Engineer: A histidine sits in a loop beside the helices of this site on a DUF7673 domain-containing protein from Pseudomonadaceae. The binder is an antibody Fv.

The target sequence is MQTDIDKDIAALEQVWQQVNECQRHREAVSRSGLPALARLVVVAQGHSGQSAVVGRFLLGLYNGPEYPLDLTSLRALDLELHNDCLAVLAMDWSPEREVHELIENGPAIWRAFVKRWG

The starting Fv is VH: QVQLQQSGPRLVRPSQTLSLTCAISGDSVKSPLKFWSWIRQSPSRGLEWLGRTYYVIMWINDYAVSVKSRITVNPDTSRNQFTLQLNSVTPEDTALYYCARYAYNDDDDDGLENYWGQGTLVTVSS VL: QSALTQPASVSGSPGQSITISCTGTSSDVLSSGDVSWYQQHPDKAPKVLLYEDSKRPSGVSSRFSGSKSGNTASLTISGLQAEDQADYHCSSEENRYGYVFGGGTKLTVL

Co-folded model of the target and the binder:
């Protein structure tokens, strides 16, 4: 009786640990990923060669089957932009919302990206 | 229709903080992809971009390297304005200060909207 | 030291064409960012003449044109007029550093 109660308590504690670890992970990747996403959206408004790479990266996150990303194109990015792309990918691992849903007027912004970079 | 009205003191002592305010009418400081900037101009260095604030998912600040350790640009949504604070000023910070908005319109093929405040000459002197 | 270099002054006579250059001090500064050009008359705020290297906002005369090749951008003013006498500034938009301005060019119309 007492030993079975102890096993039940330990199992509940293990489930709580796993839930807390997942939540901490989501919070950590959002802390770095959301600012990175915001910066990438601004870069994709420009007209540079890096803007084109970032724009296609953002389209790939939005609709990968329609807008597949050439991964080696990320090599053209400076280090900070490349790391921003990685931070967004880490955040988008198991997303609760799509990237275009995280930004006010996101659907219109991504429609412009389709027209420009698609 | 969009207007930027600057205010703030015109004389600041060395080592003090320079503070300027830019009030916005005809737009919102929280409008997405609207970049609220501070630029200054002096005879010796010409135009110098200092920094900006803007909202995409969250408030983001970008600052020029030359002033990054001393500058803060803050939005104020309740008053629809944004401020410049430049700490530890020296006479070399004497300049004509402008606020400005940079924005791309929703037309996807063109359009840069660029509005400037009237300018505020700030003298840093003892 | 500015990241963008402009000549300090340039002059021309009415009706002529003149060109103002803007060159990055590193070999790829301008090739990675959009270039804008501003006109500034005395005691006034700058006014944008060109953005995205060569686009004109509504209301800017077609006498103003721009180009960029490699690390050098150029503003060309054709049909020079007395009202064109002003300071001209180039700028480059960069993702991590915001904007940088050139030192400015004073245009004198003789």
């Amino acid at each position: 009786m007492q030993t079975d109660i102890d096993k039940d308590i330990a199992a509940l504690e293990q489930v709580w640990q796993q839930v807390n670890e997942c939540q901490r992970h989501r919070e950590a990747v959002s802390r770095s990923g959301l600012p990175a996403l915001a910066r990438l959206v601004v870069v994709a408004q420009g007209h540079s060669g890096q803007s084109a790479v970032v724009g296609r990266f953002l389209l790939g996150l939005y609709n990968g089957p329609e807008y597949p990303l050439d991964l080696t194109s990320l090599r053209a990015l400076d280090l900070e932009l490349h790391n921003d792309c990685l931070a967004v990918l880490a955040m988008d691992w198991s997303p609760e919302r799509e990237v275009h849903e995280l930004i006010e007027n996101g659907p219109a912004i991504w429609r412009a990206f389709v027209k420009r970079w698609g | 229709q969009v207007q930027l009205q600057q205010s703030g003191p015109r004389l600041v002592r060395p080592s003090q903080t320079l503070s300027l305010t830019c009030a916005i009418s005809g737009d919102s400081v929280k409008s997405p992809l609207k970049f609220w900037s501070w630029i200054r101009q002096s005879p010796s260095r010409g135009l110098e971009w200092l920094g900006r604030t803007y909202y995409v998912i969250m408030w983001i600040n970008d600052y020029a390297v030359s002033v990054k350790s001393r500058i803060t640009v803050n939005p104020d949504t309740s008053r629809n304005q944004f401020t410049l604070q430049l700490n530890s000023v020296t006479p070399e910070d004497t300049a004509l200060y402008y606020c400005a908005r940079y924005a791309y319109n929703d037309d996807d093929d063109d359009g840069l909207e660029n509005y400037w405040g009237q300018g505020t000459l700030v003298t840093v002197s003892s | 030291q500015s990241a963008l270099t402009q000549p300090a002054s340039v002059s021309g006579s009415p009706g002529q064409s003149i060109t103002i250059s803007c060159t990055g001090t590193s070999s790829d500064v301008l090739s990675s960012g959009d270039v804008s050009w501003y006109q500034q008359h005395p005691d006034k705020a700058p006014k944008v003449l060109l953005y995205e290297d060569s686009k004109r906002p509504s209301g800017v005369s077609s006498r103003f044109s721009g180009s960029k090749s490699g690390n050098t951008a150029s503003l060309t003013i054709s049909g020079l007029q007395a009202e064109d006498q002003a300071d001209y500034h180039c700028s480059s938009e960069e993702n991590r550093y915001g904007y940088v301005f050139g030192g400015g060019t004073k245009l004198t119309v003789l």

How do they meet?

Analyst: Structures and binding outcomes here are all computed, not measured. Numbering is sequential along each chain. Binder residues carry HC or LC, for heavy or light chain, and unprefixed residues are the target's.

That histidine, His47, lies against LC Asp34 and LC Glu52. The first two HC loops cover a hydrophobic patch including Leu34, Ala38, Val42 and Ile103, while LC Arg96 pairs with Glu80. Each step makes replacements in the template, the best design so far.

Engineer: Would LC K55S be expected to bind less well than the template?

Analyst: No, comparable binding is predicted, and the template stays. LC Lys55, in CDR-L2, only grazes His47, and serine makes no lasting contact, so there seems little to lose.

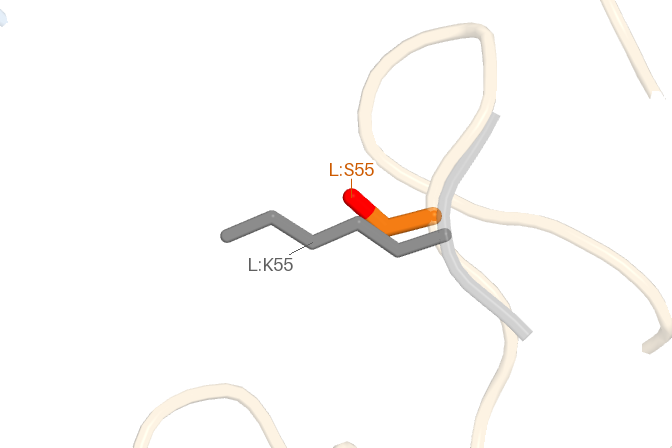
LC K55S, with the old side chain in gray overlaid on the new pose in orange; target residues, blue in other close-ups, are too distant to draw. Each close-up shows one of several predicted models, with close polar atoms joined by dashes; the description keeps to bonds found in a majority of the models.

Engineer: Does LC D34E favour or disfavour binding?

Analyst: It is predicted to do neither and is not kept. In CDR-L1, glutamate still rests on His47, adding a backbone hydrogen bond to it and a salt bridge to Arg116. HC packing grows too, but HC Asp109 loses its bridge to Lys115, perhaps offsetting the gains.

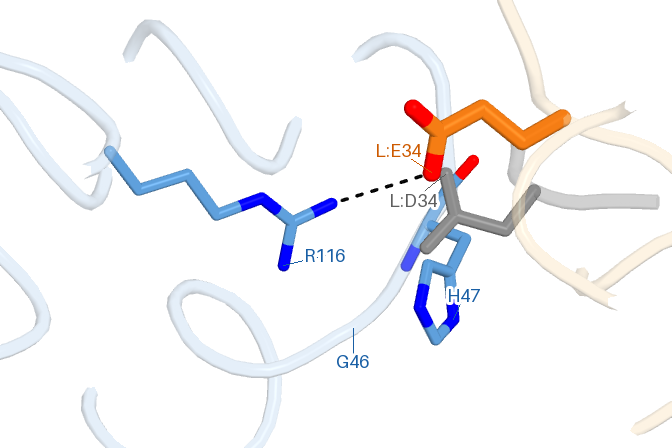
LC D34E, old binder overlaid on the new pose, with Gly46, His47 and Arg116.

Engineer: Is HC M58W/D109E a favourable change?

Analyst: No, it is predicted to be unfavourable. In the template, HC Met58 in CDR-H2 lies against Leu34 and Pro35, and HC Asp109 in CDR-H3 pairs with Lys115. The variant cannot be placed reliably, and neither replacement can be blamed alone.

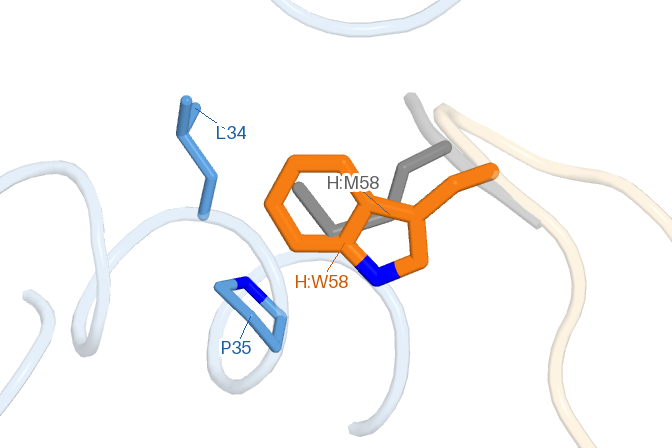
HC M58W with Leu34 and Pro35.

Engineer: Is weaker binding predicted for LC R96S?

Analyst: Yes, weaker binding is predicted. The CDR-L3 arginine bridges to Glu80 and leans on Leu81. Serine lacks the charge and reach for this, a plausible cause, though its pose is uncertain.

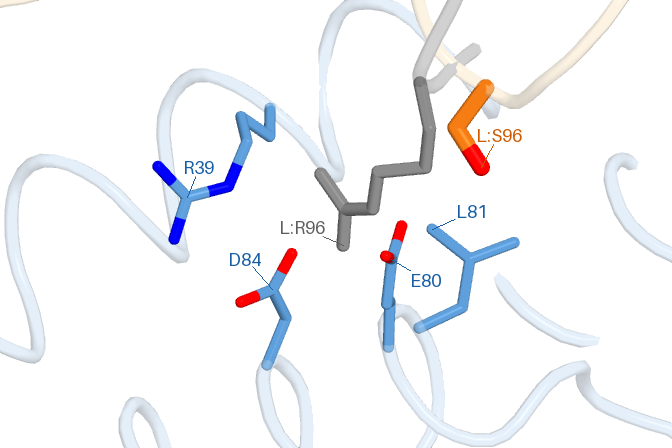
LC R96S with Arg39, Glu80, Leu81 and Asp84.

Engineer: Comment on how HC Y55T affects binding.

Analyst: It disfavours predicted binding. HC Tyr55, in CDR-H2, has no stable target contact, and the variant has no dependable pose, so contacts do not explain this. The ring might support the loop's shape.

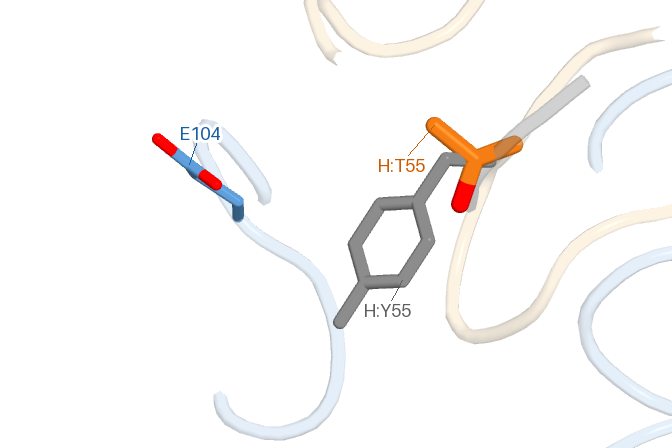
HC Y55T with Glu104.

Engineer: Could you say whether LC S32N is favourable?

Analyst: Yes, it is predicted to be favourable and enters the template. The CDR-L1 serine only brushes Ser48, whereas asparagine gives a hydrogen bond to it involving backbone. HC Tyr104 also settles against Gln45, and either contact may help.

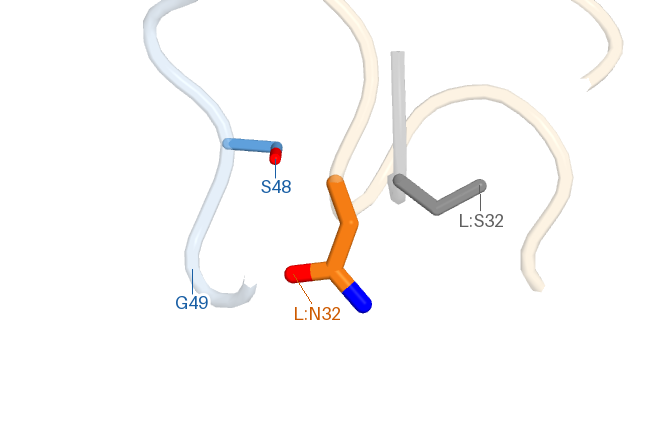
LC S32N with Ser48 and Gly49.

Engineer: Would LC E52R be expected to bind less well than this template?

Analyst: No, far better binding is expected, and it is carried forward. The CDR-L2 glutamate touches His47 and forms a salt bridge with Arg116. Arginine keeps the His47 contact and hydrogen-bonds to the Gln45 backbone, despite bringing positive charge near Arg116. The gain could come from the new bond or from removing glutamate.

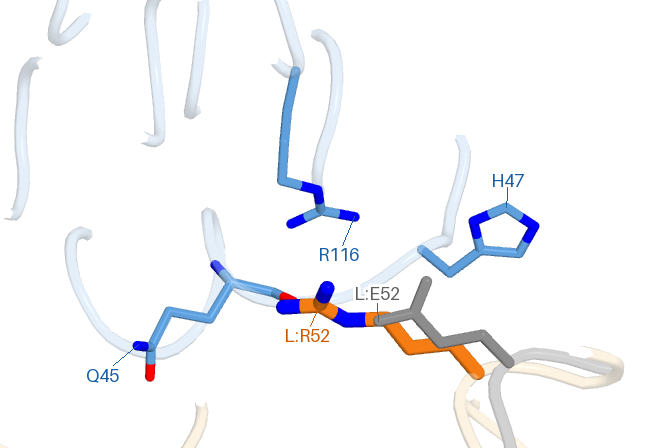
LC E52R with Gln45, His47 and Arg116.

Engineer: Does HC M58I/LC R96Y favour or disfavour binding?

Analyst: The pair disfavours it in the prediction. Isoleucine keeps Pro35 but loses Leu34. LC Arg96 only skims Asp78 and Glu80 in this template, while tyrosine lies against Arg39, Val43 and Leu81 and hydrogen-bonds to Asp84. Added contacts thus guarantee nothing, though the two effects cannot be separated.

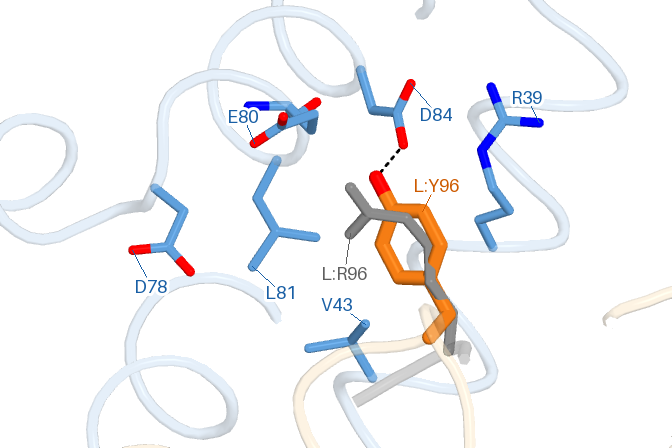
LC R96Y with Arg39, Val43, Asp78, Glu80, Leu81 and Asp84.

Engineer: Is HC F35L a favourable replacement?

Analyst: Yes, modelled binding improves, and the template takes it. Both side chains meet Val42 from CDR-H1. With leucine, HC Ile60 gains Pro35 and Arg39, and HC Tyr104 gains Gly46, while HC Leu33 loses Val41 and LC Asp34 loses contacts at Gly46 and His47. The smaller side chain may let neighbouring loops seat differently.

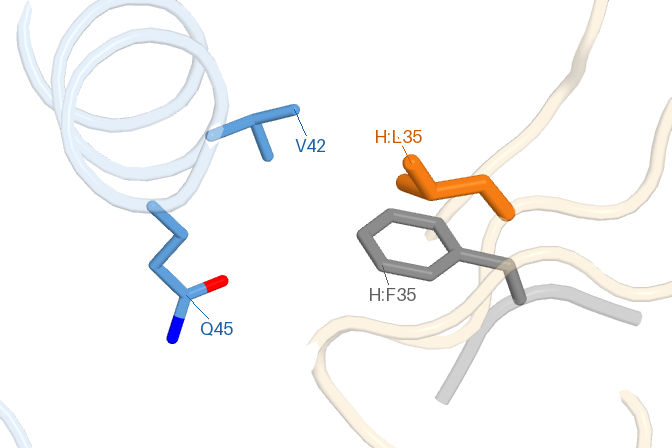
HC F35L with Val42 and Gln45.

Engineer: Would LC E93P be expected to bind less well?

Analyst: Yes, far weaker binding is predicted. This CDR-L3 glutamate lies along Gly46, His47 and Ser48 and hydrogen-bonds to the His47 backbone. Proline loses that bond and Gly46, and nearby LC Asn95 lets go of Ser48, Gln50 and Leu81. Proline's constrained backbone probably distorts the loop.

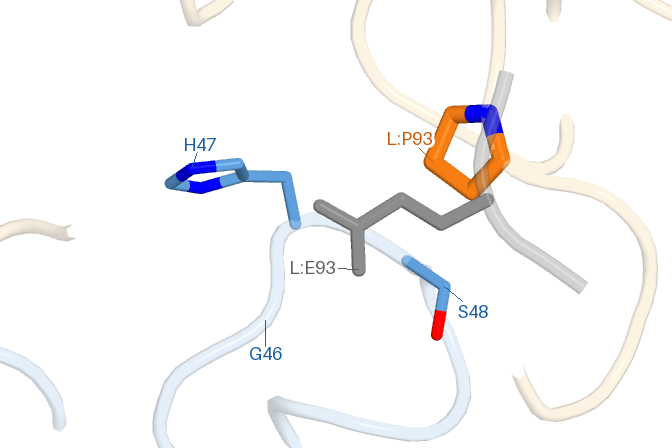
LC E93P with Gly46, His47 and Ser48.

Engineer: Comment on whether the reversal LC N32S favours binding.

Analyst: It is predicted neither to favour nor to disfavour it, so asparagine stays. A backbone hydrogen bond with Gly49 gives way to faint contact with Ser48 and Gly49, while HC Asp110 gains Arg116. Asparagine's earlier advantage may depend on its surroundings.

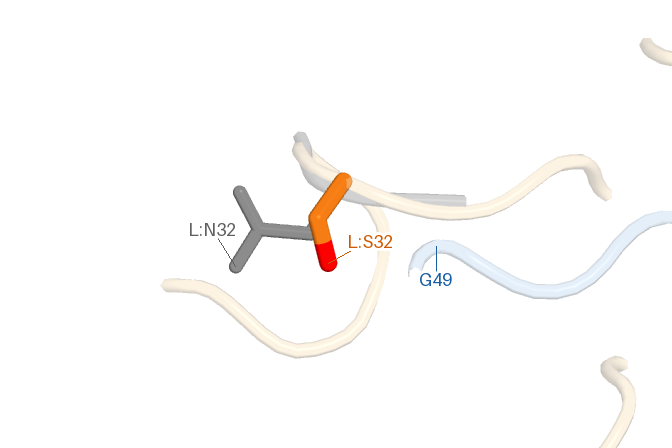
LC N32S with Gly49.

Engineer: Is HC M58I/D110H favourable?

Analyst: No, it is computed to be strongly unfavourable. Isoleucine again loses Leu34, and histidine in CDR-H3 gives up aspartate's slight contact with His47 and Arg116. LC Asn32 loses its Gly49 bond, although HC Asp106 gains Ala112. Both pairs containing HC M58I fare worse, which casts suspicion on it without isolating it.

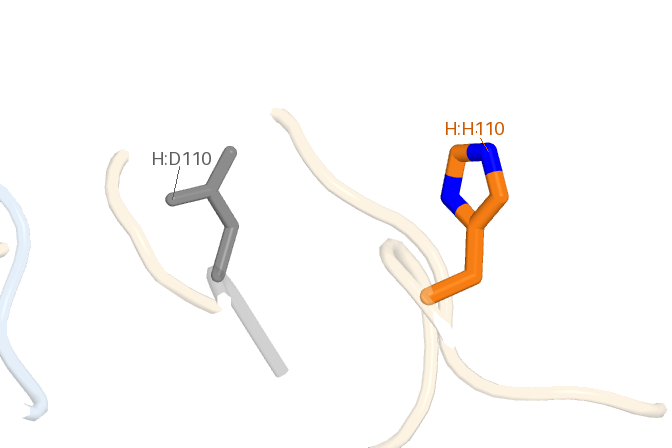
HC D110H, old binder overlaid on the new pose, with no target residue near enough to draw.

Engineer: Is LC R96E expected to bind less well?

Analyst: Yes, weaker binding is predicted. Here arginine bridges to Glu80 and Asp84 and rests on Leu81 and the like-charged Arg39. Glutamate forfeits these contacts and puts negative charge beside Glu80, which presumably repels it. LC Asn95 also loses Gln50.

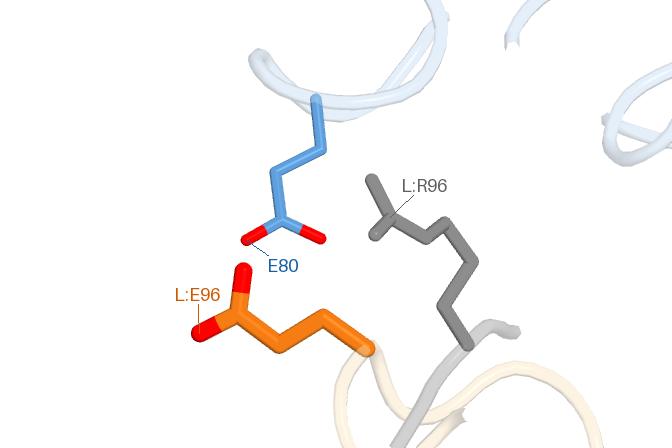
LC R96E, old binder overlaid on the new pose, with Glu80.

Engineer: Does HC Y104S favour or disfavour binding?

Analyst: It strongly disfavours predicted binding. The CDR-H3 tyrosine spreads across Gln45, Gly46 and His47. Serine offers only a hydrogen bond to Gln45, and LC Asn95 loses Gln50. A broad ring apparently suits this stretch, where glycine leaves the backbone accessible.

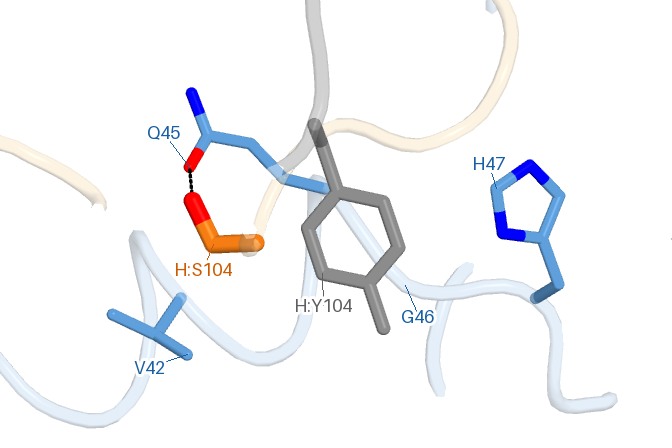
HC Y104S with Val42, Gln45, Gly46 and His47.

Engineer: Could you say whether LC R96A is favourable?

Analyst: It is predicted to be unfavourable. Alanine touches Glu80 but cannot form arginine's salt bridges. Hydrogen bonds around the His47 loop rearrange, and HC Tyr104 loses His47. Since alanine adds no repelling charge, losing arginine seems costly in itself.

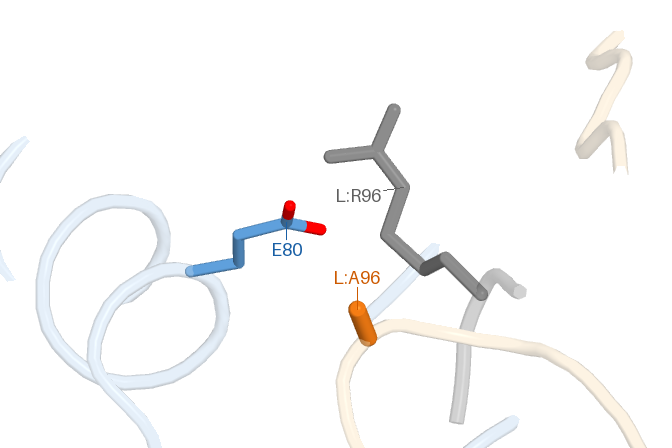
LC R96A, old binder overlaid on the new pose, with Glu80.

Engineer: Would HC P32N/LC D34H be expected to bind less well than the template?

Analyst: No, better binding is predicted, and both join the template. In CDR-H1, proline scarcely reaches Glu104, whereas asparagine rests against it and hydrogen-bonds to its backbone. LC His34 keeps aspartate's packing and backbone bond with His47. The visible gain is at Glu104, but credit belongs to the pair.

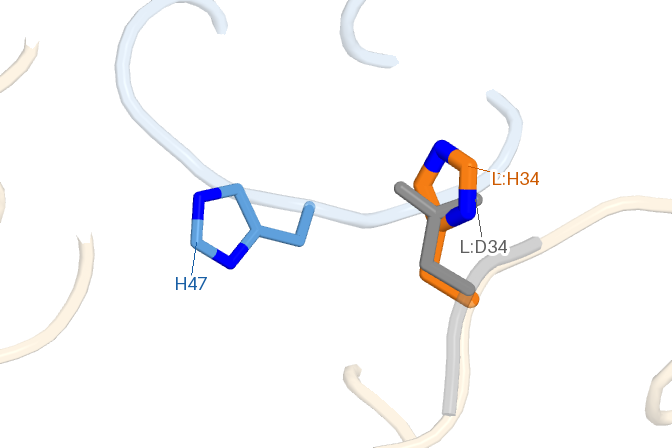
LC D34H with His47.

Engineer: Does LC R52S favour or disfavour binding?

Analyst: Neither, by prediction, so arginine stays. Serine still touches His47 and removes the like charge near Arg116, while LC Glu93 gains a hydrogen bond to His47. This suggests the large gain from LC E52R owes more to removing glutamate than to adding arginine.

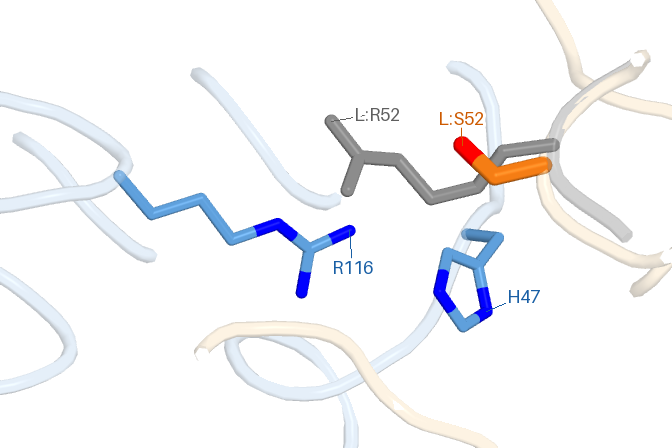
LC R52S with His47 and Arg116.

Engineer: Which design comes out best?

Analyst: The one carrying HC P32N/F35L and LC S32N/D34H/E52R. It has a confidently modelled interface and is predicted to bind far better than the start.

Its sequence is VH: QVQLQQSGPRLVRPSQTLSLTCAISGDSVKSNLKLWSWIRQSPSRGLEWLGRTYYVIMWINDYAVSVKSRITVNPDTSRNQFTLQLNSVTPEDTALYYCARYAYNDDDDDGLENYWGQGTLVTVSS VL: QSALTQPASVSGSPGQSITISCTGTSSDVLSNGHVSWYQQHPDKAPKVLLYRDSKRPSGVSSRFSGSKSGNTASLTISGLQAEDQADYHCSSEENRYGYVFGGGTKLTVL

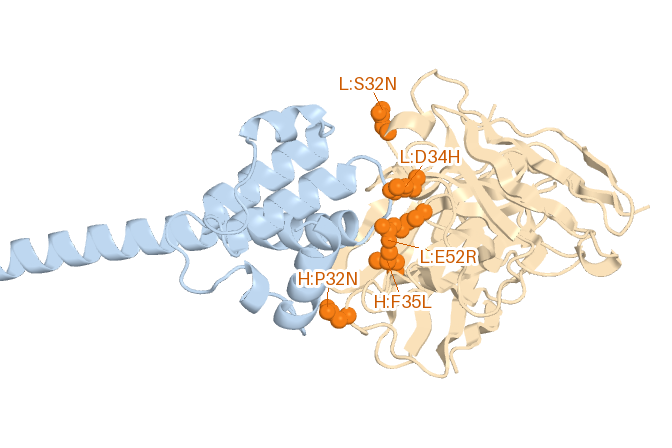
The final complex, target pale blue and binder pale orange, with side chains that differ from the start as orange spheres.

Engineer: What does this target want from a binder?

Analyst: Around His47, the predictions favour an aromatic ring at HC 104 and a hydrogen-bonding glutamate at LC 93, with arginine or serine at LC 52. Facing Glu80 and Asp84, they favour the long, positive arginine at LC 96.

The helical patch is covered by hydrophobic side chains at HC 33, 35, 54, 56 to 58 and 60, with leucine preferred to phenylalanine at HC 35. HC Asn32 and LC His34 are favoured together, while the benefit of LC Asn32 appears to depend on context.

The predictions argue against proline at LC 93, glutamate at LC 52, small or acidic residues at LC 96, and small polar replacements for HC Tyr55 or HC Tyr104. Keeping HC Met58 also looks prudent, although that evidence comes only from paired replacements.